# Editing a minibinder against a Helicobacter pylori restriction endonuclease

The target is a restriction endonuclease from *Helicobacter pylori*.

Target sequence: MLNAIDGVINDGIIHDEYDIMTKSGVSFEVKTARKGRTNNTFQFNGINPRYNYDFLICLGVCEDQLLYRIFKKDKIHYIHKERKYFMKQNEFKKQLVPMNPDNQVNYKLTLNLKELKEITNLIKELERVLGLD

Starting binder sequence: MSESDEDREEALAIALAILRAAFQELMDDSDDDRDDDKNKKKQREKFISRFEEKFEKALERFLRRIRKEAD

Predicted starting complex, target first:
Amino acid sequence: MLNAIDGVINDGIIHDEYDIMTKSGVSFEVKTARKGRTNNTFQFNGINPRYNYDFLICLGVCEDQLLYRIFKKDKIHYIHKERKYFMKQNEFKKQLVPMNPDNQVNYKLTLNLKELKEITNLIKELERVLGLD
Amino acid sequence: MSESDEDREEALAIALAILRAAFQELMDDSDDDRDDDKNKKKQREKFISRFEEKFEKALERFLRRIRKEAD
């Protein structure tokens, strides 16, 4: 069981463009955030929309629960007229905000509590998005 | 039949890999702090300890779910 986990987890701490590669070649970028103290939001930093990964998974950490949301990378759209990136997936639409306005390399995405799901749903959702069901 | 079991094991492995990557990211943030802020360091250590407990519980939930679906 641990060997299977090692076979899925990337073999190094630093991959340039993704954190995890599945056996079938699907890649994930993982971002983690703690809940903000005043407004039930999570700020996911260090998102690079130009890197080559298939999914972005945002993991939210609260005192008593773990939350998540999976986004398809190809649902990040650059709107040329506004010079802005947006995550547009189904009913979800939010701007990726530059972490440094003078250097637009890394972006942040802020999610509400209600935009995240409890971690207990993760396995079924992974089965669905990977076509394993 | 065994194909369904392999798919469930792969989804579990990916979920555990995701949780492990998240844990490593939190540990890296802890290492970047300056020692001058002792209260901030104490809060991070407490948070990391709670995260380790939740990680273990998340693994238990995943294993229970896989076991029920095999039934």

All structures and binding effects described here come from computation rather than experiment.

## Along the binder's two helices

What does A15F+A17Q do in the binder's first helix? Neither alanine has a known partner, because the starting design cannot be placed reliably on the target. Predicted binding is reduced. The larger side chains leave the placement just as uncertain, so no contact explains the drop.

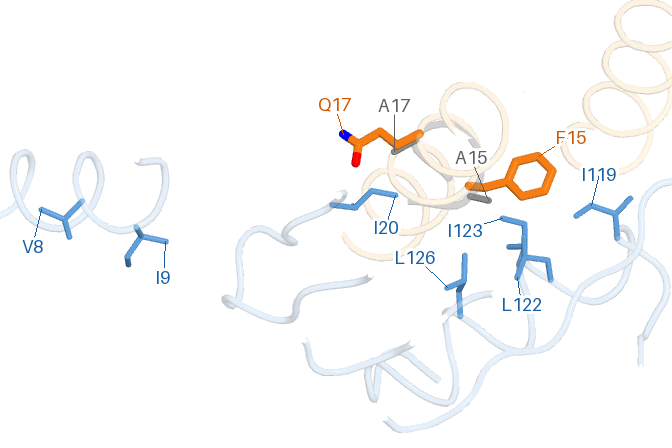
A15F+A17Q near target Ile20, Leu122 and Ile123, with old side chains in gray, new ones in orange and target residues in blue. Dashes in these pictures mark polar contacts in a single prediction; the text follows the consensus of the predictions, so the two can differ.

How about E10A+A11V, nearer the beginning of that helix? The contacts of binder Glu10 and Ala11 are likewise unknown. Predicted binding is essentially unchanged. Removing a charge and adding a little hydrophobic bulk does not settle the binder on a site.

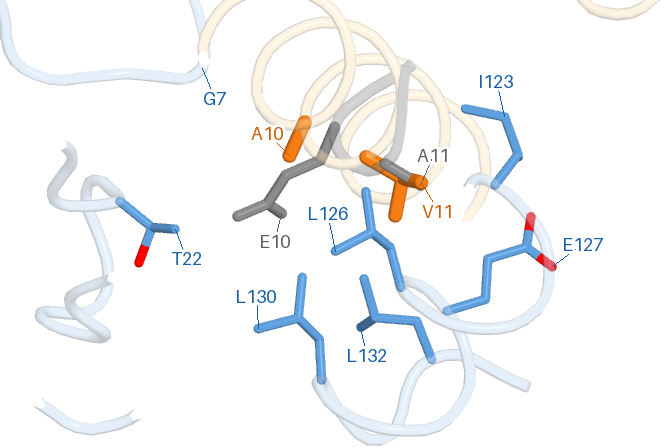
E10A+A11V near target Thr22, Glu127 and Leu132.

What if A22Y+F51V adds an aromatic ring to the first helix and takes one from the second? Neither Ala22 nor Phe51 can be assigned a partner in the starting binder. This design scores below the start. Its position is also unresolved, and either edit could be responsible.

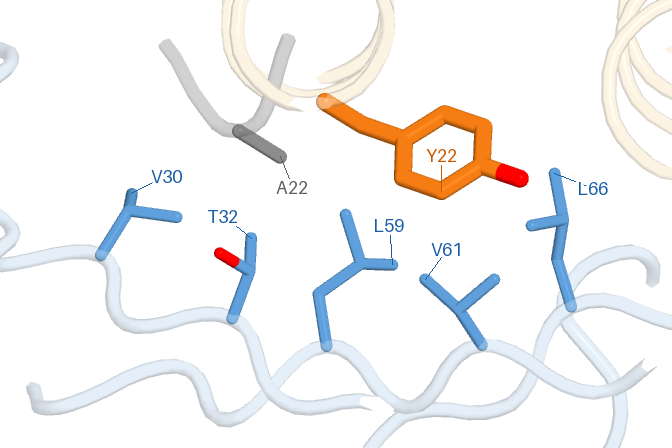
A22Y beside target Val30, Thr32 and Leu59.

Does E10Q+E25Y+I66M make a difference? It replaces two glutamates and an isoleucine, none with established contacts. Predicted binding is reduced, and with no dependable model of the complex, the cause stays open.

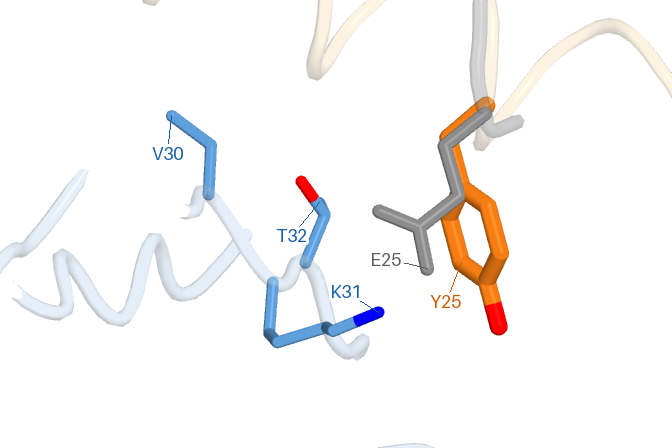
E25Y beside target Val30, Lys31 and Thr32.

What comes of E10F+A15S+F51T? These edits make one site aromatic and two others polar, again with the old contacts unknown. The design scores below the starting sequence, which remains the running best. No clear binding arrangement emerges to suggest why.

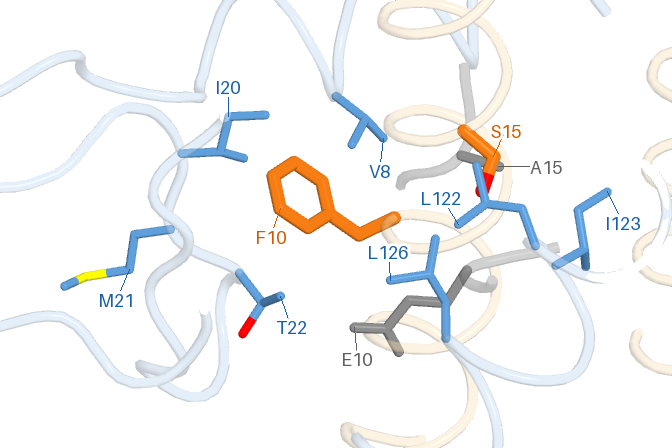
E10F+A15S near target Ile20, Thr22 and Leu126.

## The target's Glu63 loop and Thr32 strand

How does the binder respond to A13E+S30I+K54Q? Its Ala13, Ser30 and Lys54 have no identifiable partners beforehand. Predicted binding is improved, and all three edits carry forward into a new running best.

The binder now has a position that can be interpreted. Its Gln54, on the second helix, rests against target Glu63 and hydrogen-bonds to that residue's backbone, a natural job for an amide. Binder Glu13 and Ile30 make no lasting contact. That makes K54Q the likeliest contributor, although it is not tested alone.

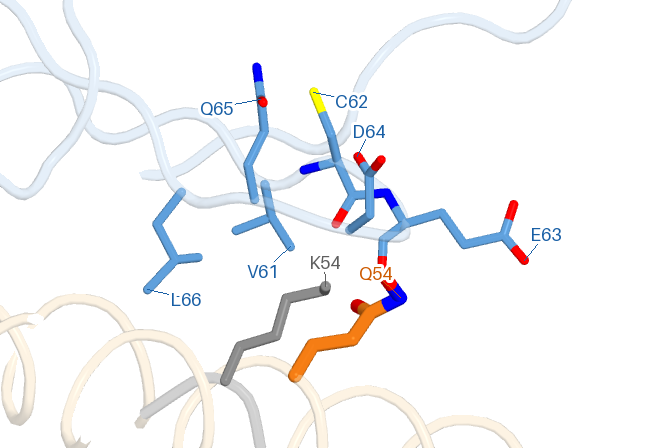
K54Q beside the target stretch from Val61 to Leu66, including Glu63.

Where does L19V+Q54M lead? Binder Leu19 lies against target Leu59 and Ile119, while Gln54 holds its bond to Glu63. Predicted binding is about the same, and neither edit is kept. The shorter Val19 loses touch with the target, but Met54 lies along target Asp64, Gln65 and Leu66, and binder Phe51 meets Leu59. The new packing may offset what is lost.

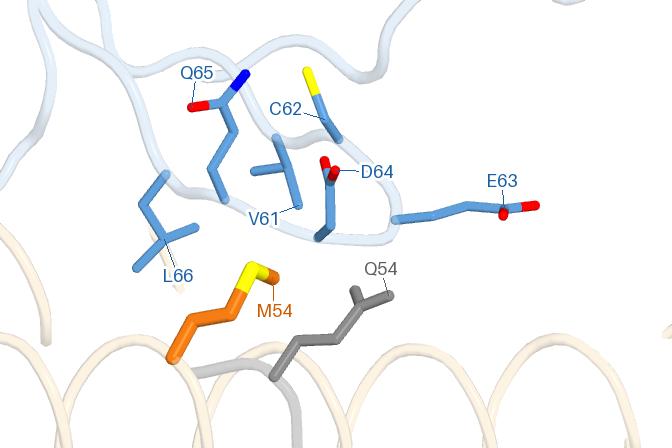
Q54M near target Glu63, Asp64, Gln65 and Leu66.

What happens when E25Q+D29Q turns two acids into amides? Binder Glu25 touches target Lys31 and hydrogen-bonds to Thr32, whereas Asp29 has no regular partner. Predicted binding is greatly improved, and both edits join the running best.

Gln25 now bonds to the backbone of target Val30 and Thr32 as well as to the Thr32 side chain. Gln29 also reaches the Thr32 backbone. Nearby, binder Leu26 meets target Val61, and binder Asp33 forms a salt bridge with target Arg34. An amide can both donate and accept hydrogen bonds, while a carboxylate only accepts, which may explain the fit to this strand. The share due to each edit is unknown.

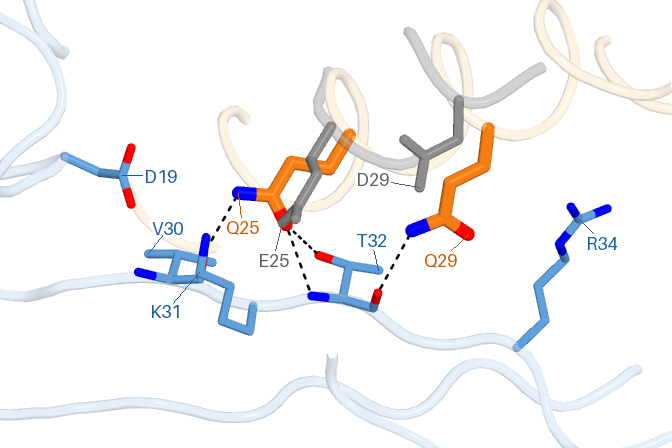
E25Q+D29Q beside target Val30, Lys31, Thr32 and Arg34.

## The target's last helix and the surrounding surface

What is the effect of K57V+F62Y? Binder Lys57 only grazes target Thr120, and Phe62 sits against target Ile123. This design scores far above the running best and replaces it.

Val57 makes fuller contact with Thr120. Tyr62 keeps the Ile123 contact and extends to target Glu127, touching it and forming a hydrogen bond. Tyrosine plausibly suits a spot where a hydrophobic residue neighbors an acid, and compact valine may fit threonine better than a flexible lysine does. The pair's gain comes despite the loss of a salt bridge between binder Arg65 and Glu127.

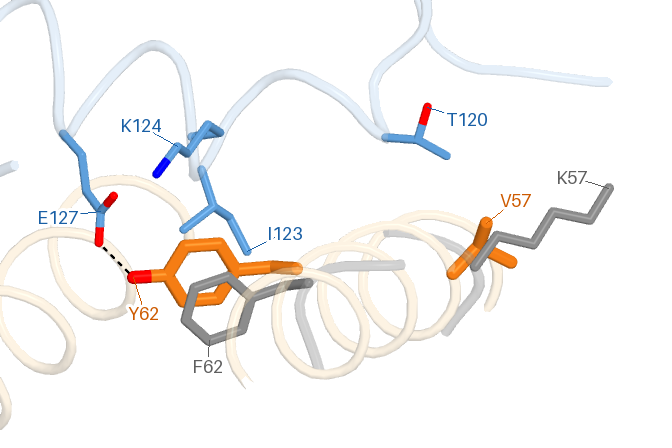
K57V+F62Y against target Thr120, Ile123, Lys124 and Glu127.

How does the more hydrophobic combination E10F+A22I+Q54V fare? Binder Glu10 bonds to the backbone of target Lys23, Ala22 nestles against Thr32 and Leu59, and Gln54 by now bonds to the backbone of Leu66. Predicted binding is sharply reduced, and the binder can no longer be placed with confidence. Neither phenylalanine nor valine can supply those side-chain hydrogen bonds, and isoleucine may crowd the space that alanine fills. Any of these could contribute.

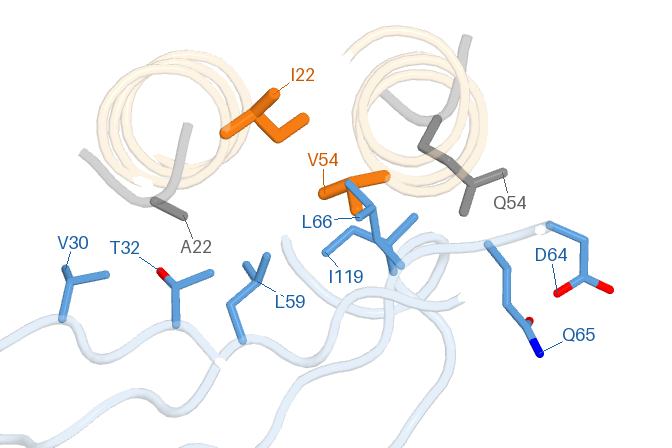
A22I+Q54V laid onto the earlier design's pose, near target Thr32, Leu59, Gln65 and Leu66.

Does R44L+E56N matter, given that neither binder Arg44 nor Glu56 consistently touches the target? The design scores far below the running best. The new side chains make no steady contact either, yet the salt bridge from binder Asp33 to target Arg34 disappears, as does the backbone bond from Ala22 to target Thr32. Direct contacts do not explain this, though an effect on the binder's own shape or charge is possible.

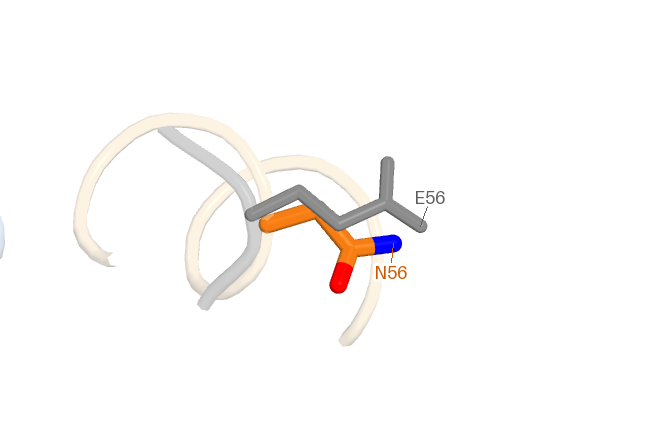
E56N, with no target residue near enough to be drawn.

What follows from the leucines of I14L+Q54L+E69L? Binder Ile14 touches target Thr22 and Leu126, Gln54 bonds to the Leu66 backbone, and Glu69 has no regular partner. Predicted binding is reduced. Leu14 adds contacts with target Phe28 and Leu130, while Leu69 stays unengaged. Leu54 still touches Leu66 and Ile119 but lacks the hydrogen bond, and binder Glu10 trades its bond to Lys23 for one to Ser24. The lost backbone bonds may outweigh the extra packing.

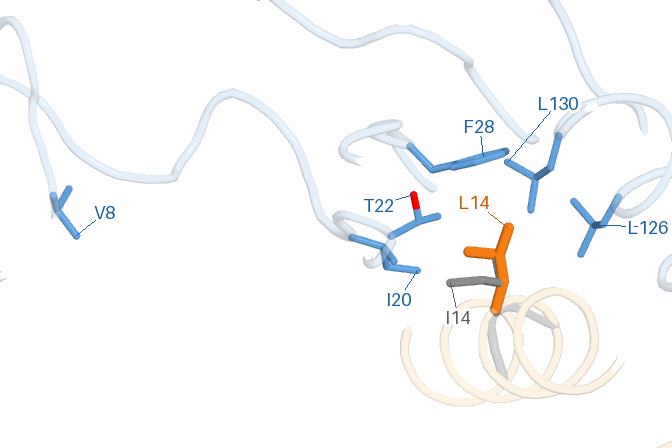
I14L among target Thr22, Phe28, Leu126 and Leu130.

## Around target Thr32 and Arg34

What does A22S+F47E change? Binder Ala22 lies against target Thr32 and Leu59, and Phe47 covers target Val61. There is a large reduction in predicted binding. Ser22 adds a hydrogen bond to Thr32 and Glu47 forms a salt bridge with Arg34, but the binder shifts and its Glu10 lets go of target Lys23. The new polar contacts may be poor compensation for losing the ring on Val61.

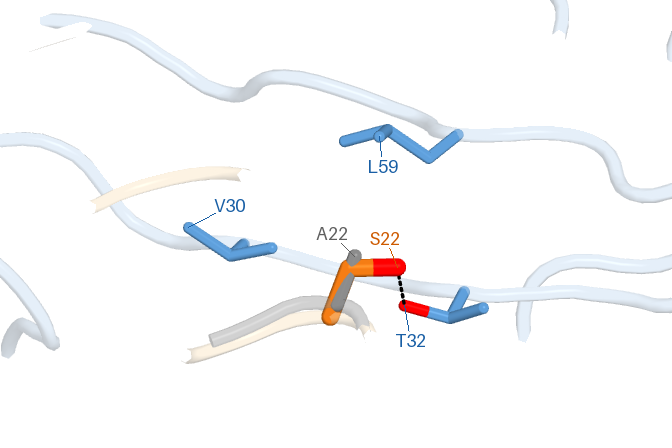
A22S, from the design with F47E, beside target Val30, Thr32 and Leu59.

And what if the serine comes as A22S+D71S? Ala22 starts with the same contacts, and Asp71, at the binder's tip, has none that persist. Predicted binding is effectively unchanged, so the running best stands. Ser22 bonds to target Thr32 and touches Leu59, while Ser71 remains free. A small serine therefore seems tolerated, which points to F47E as the main cause of the previous drop.

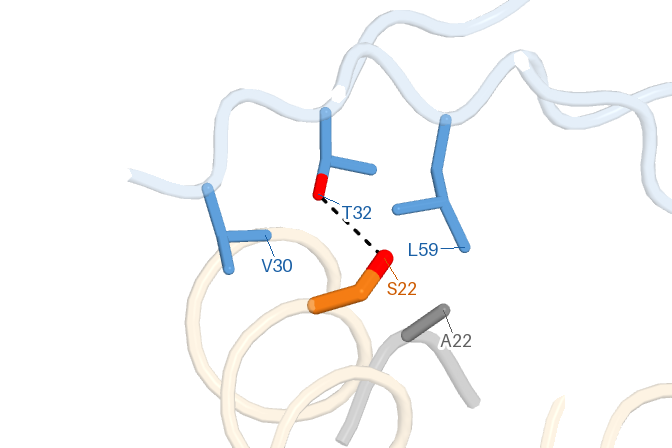
A22S, from the design with D71S, beside target Val30, Thr32 and Leu59.

How does Q29R+R61K compare? Binder Gln29 bonds to the backbone of target Thr32, and Arg61 leans on Thr120. This design scores far below the running best. Both contacts survive, and Lys61 even adds a bond to target Asn121, but binder Asp33 loses its salt bridge with Arg34. Repulsion between the new Arg29 and the target's Arg34 is a reasonable explanation, although the two edits are not separated.

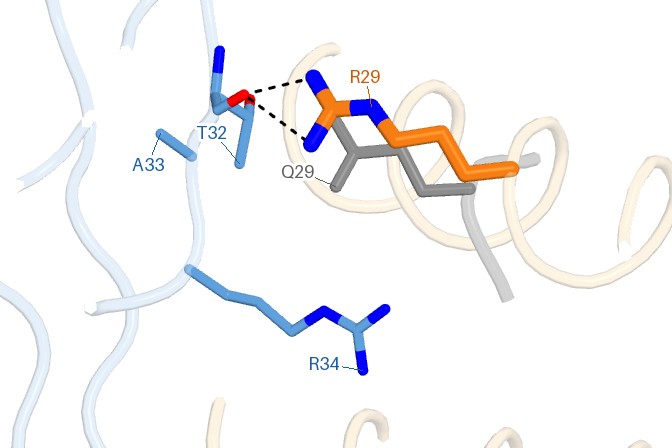
Q29R near target Thr32, Ala33 and Arg34.

## Along the target helix from Ile119 to Lys124

What results when R61L+R65Q removes two positive charges? Binder Arg61 rests on target Thr120, and Arg65 on Lys124. Predicted binding holds level, and the edits are not kept. Leu61 preserves the Thr120 contact, while Gln65 only brushes Lys124. Neither arginine's charge appears essential here.

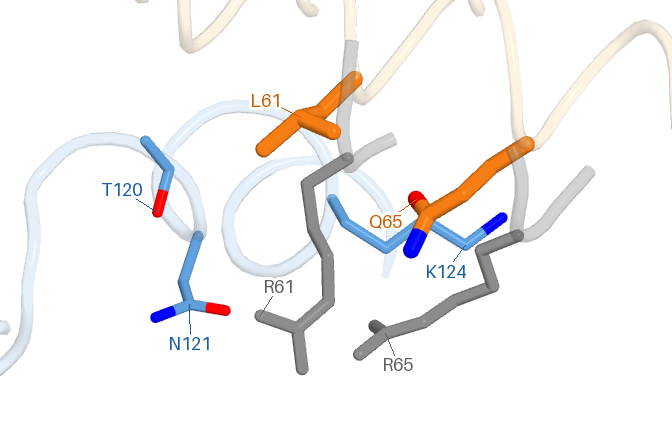
R61L+R65Q beside target Thr120, Asn121 and Lys124.

Does L12E+R20N shift the balance? Binder Leu12 touches target Ile123, and Arg20 has no stable partner. Predicted binding is about unchanged, leaving the running best in place. Glu12 keeps only a glancing contact with Ile123, but binder Ala15 and Leu59 now touch that residue, and Asn20 meets target Leu2. These additions may make up for the missing leucine.

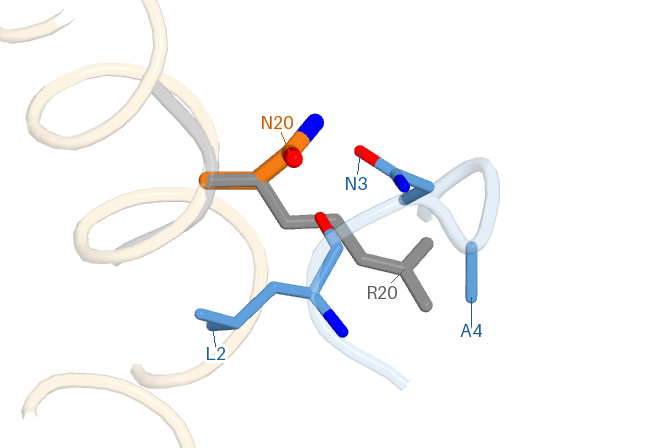
R20N near target Leu2, Asn3 and Ala4.

What about L19F+Q29D+K46A? Binder Leu19 now only skims target Leu59, Leu66 and Ile119, Gln29 bonds to the Thr32 backbone, and Lys46 lightly touches Glu63. The design scores level with the running best and is not adopted.

Phe19 settles against target Leu66, Ile119 and Leu122, while Ala46 makes no lasting contact. Asp29 exchanges the backbone bond for a salt bridge with Arg34. An acid thus seems acceptable at position 29, which fits the proposed repulsion of arginine and hints that E25Q mattered more in the earlier pair.

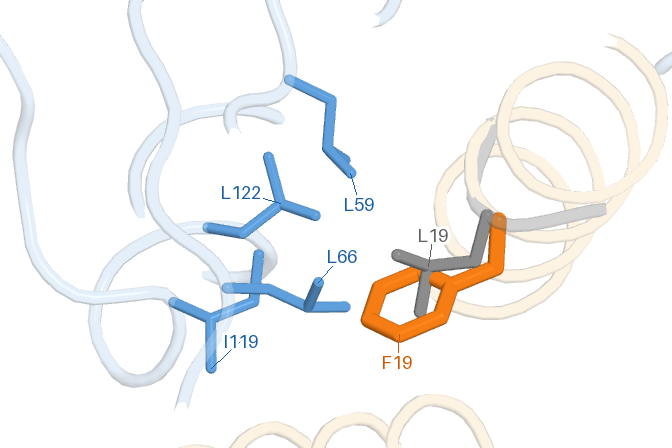
L19F among target Leu59, Leu66, Ile119 and Leu122.

## The whole interface

The best design overall carries A13E+E25Q+D29Q+S30I+K54Q+K57V+F62Y. It scores far above the start, and its interface is predicted with confidence.

Final binder sequence: MSESDEDREEALEIALAILRAAFQQLMDQIDDDRDDDKNKKKQREKFISRFEEQFEVALERYLRRIRKEAD

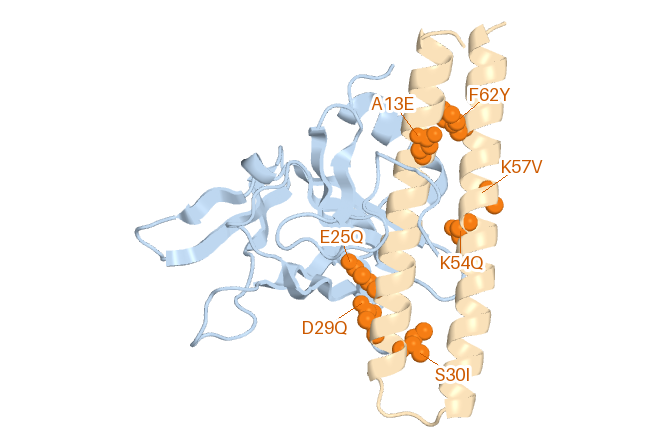
The final complex, with the target in pale blue, the binder in pale orange and side chains that differ from the start as orange spheres.

The predictions favor a binder that combines hydrophobic packing with hydrogen bonds to the target's backbone. Glutamine suits binder position 25, facing target Val30 and Thr32, and position 54, facing Leu66. Binder Glu10 holds the backbone of Lys23, and Asp33 pairs with Arg34. Position 29 appears to accept either glutamine or aspartate.

For packing, they favor tyrosine at binder position 62 against target Ile123 and Glu127, together with valine at 57 against Thr120. Position 22 does best with a small residue such as alanine or serine. In the final model, binder Ile14 and Ile18 cover target Leu126, while Leu26, Phe47 and Phe51 gather around target Val61. Binder positions 12, 19, 20, 61 and 65 seem more forgiving.

The predictions argue against bulk at 22, arginine at 29, an acid at 47, and valine or leucine at 54, although each was tried only alongside other edits. They also favor keeping binder Arg44 and Glu56, since replacing the pair greatly reduces predicted binding even though neither steadily touches the target.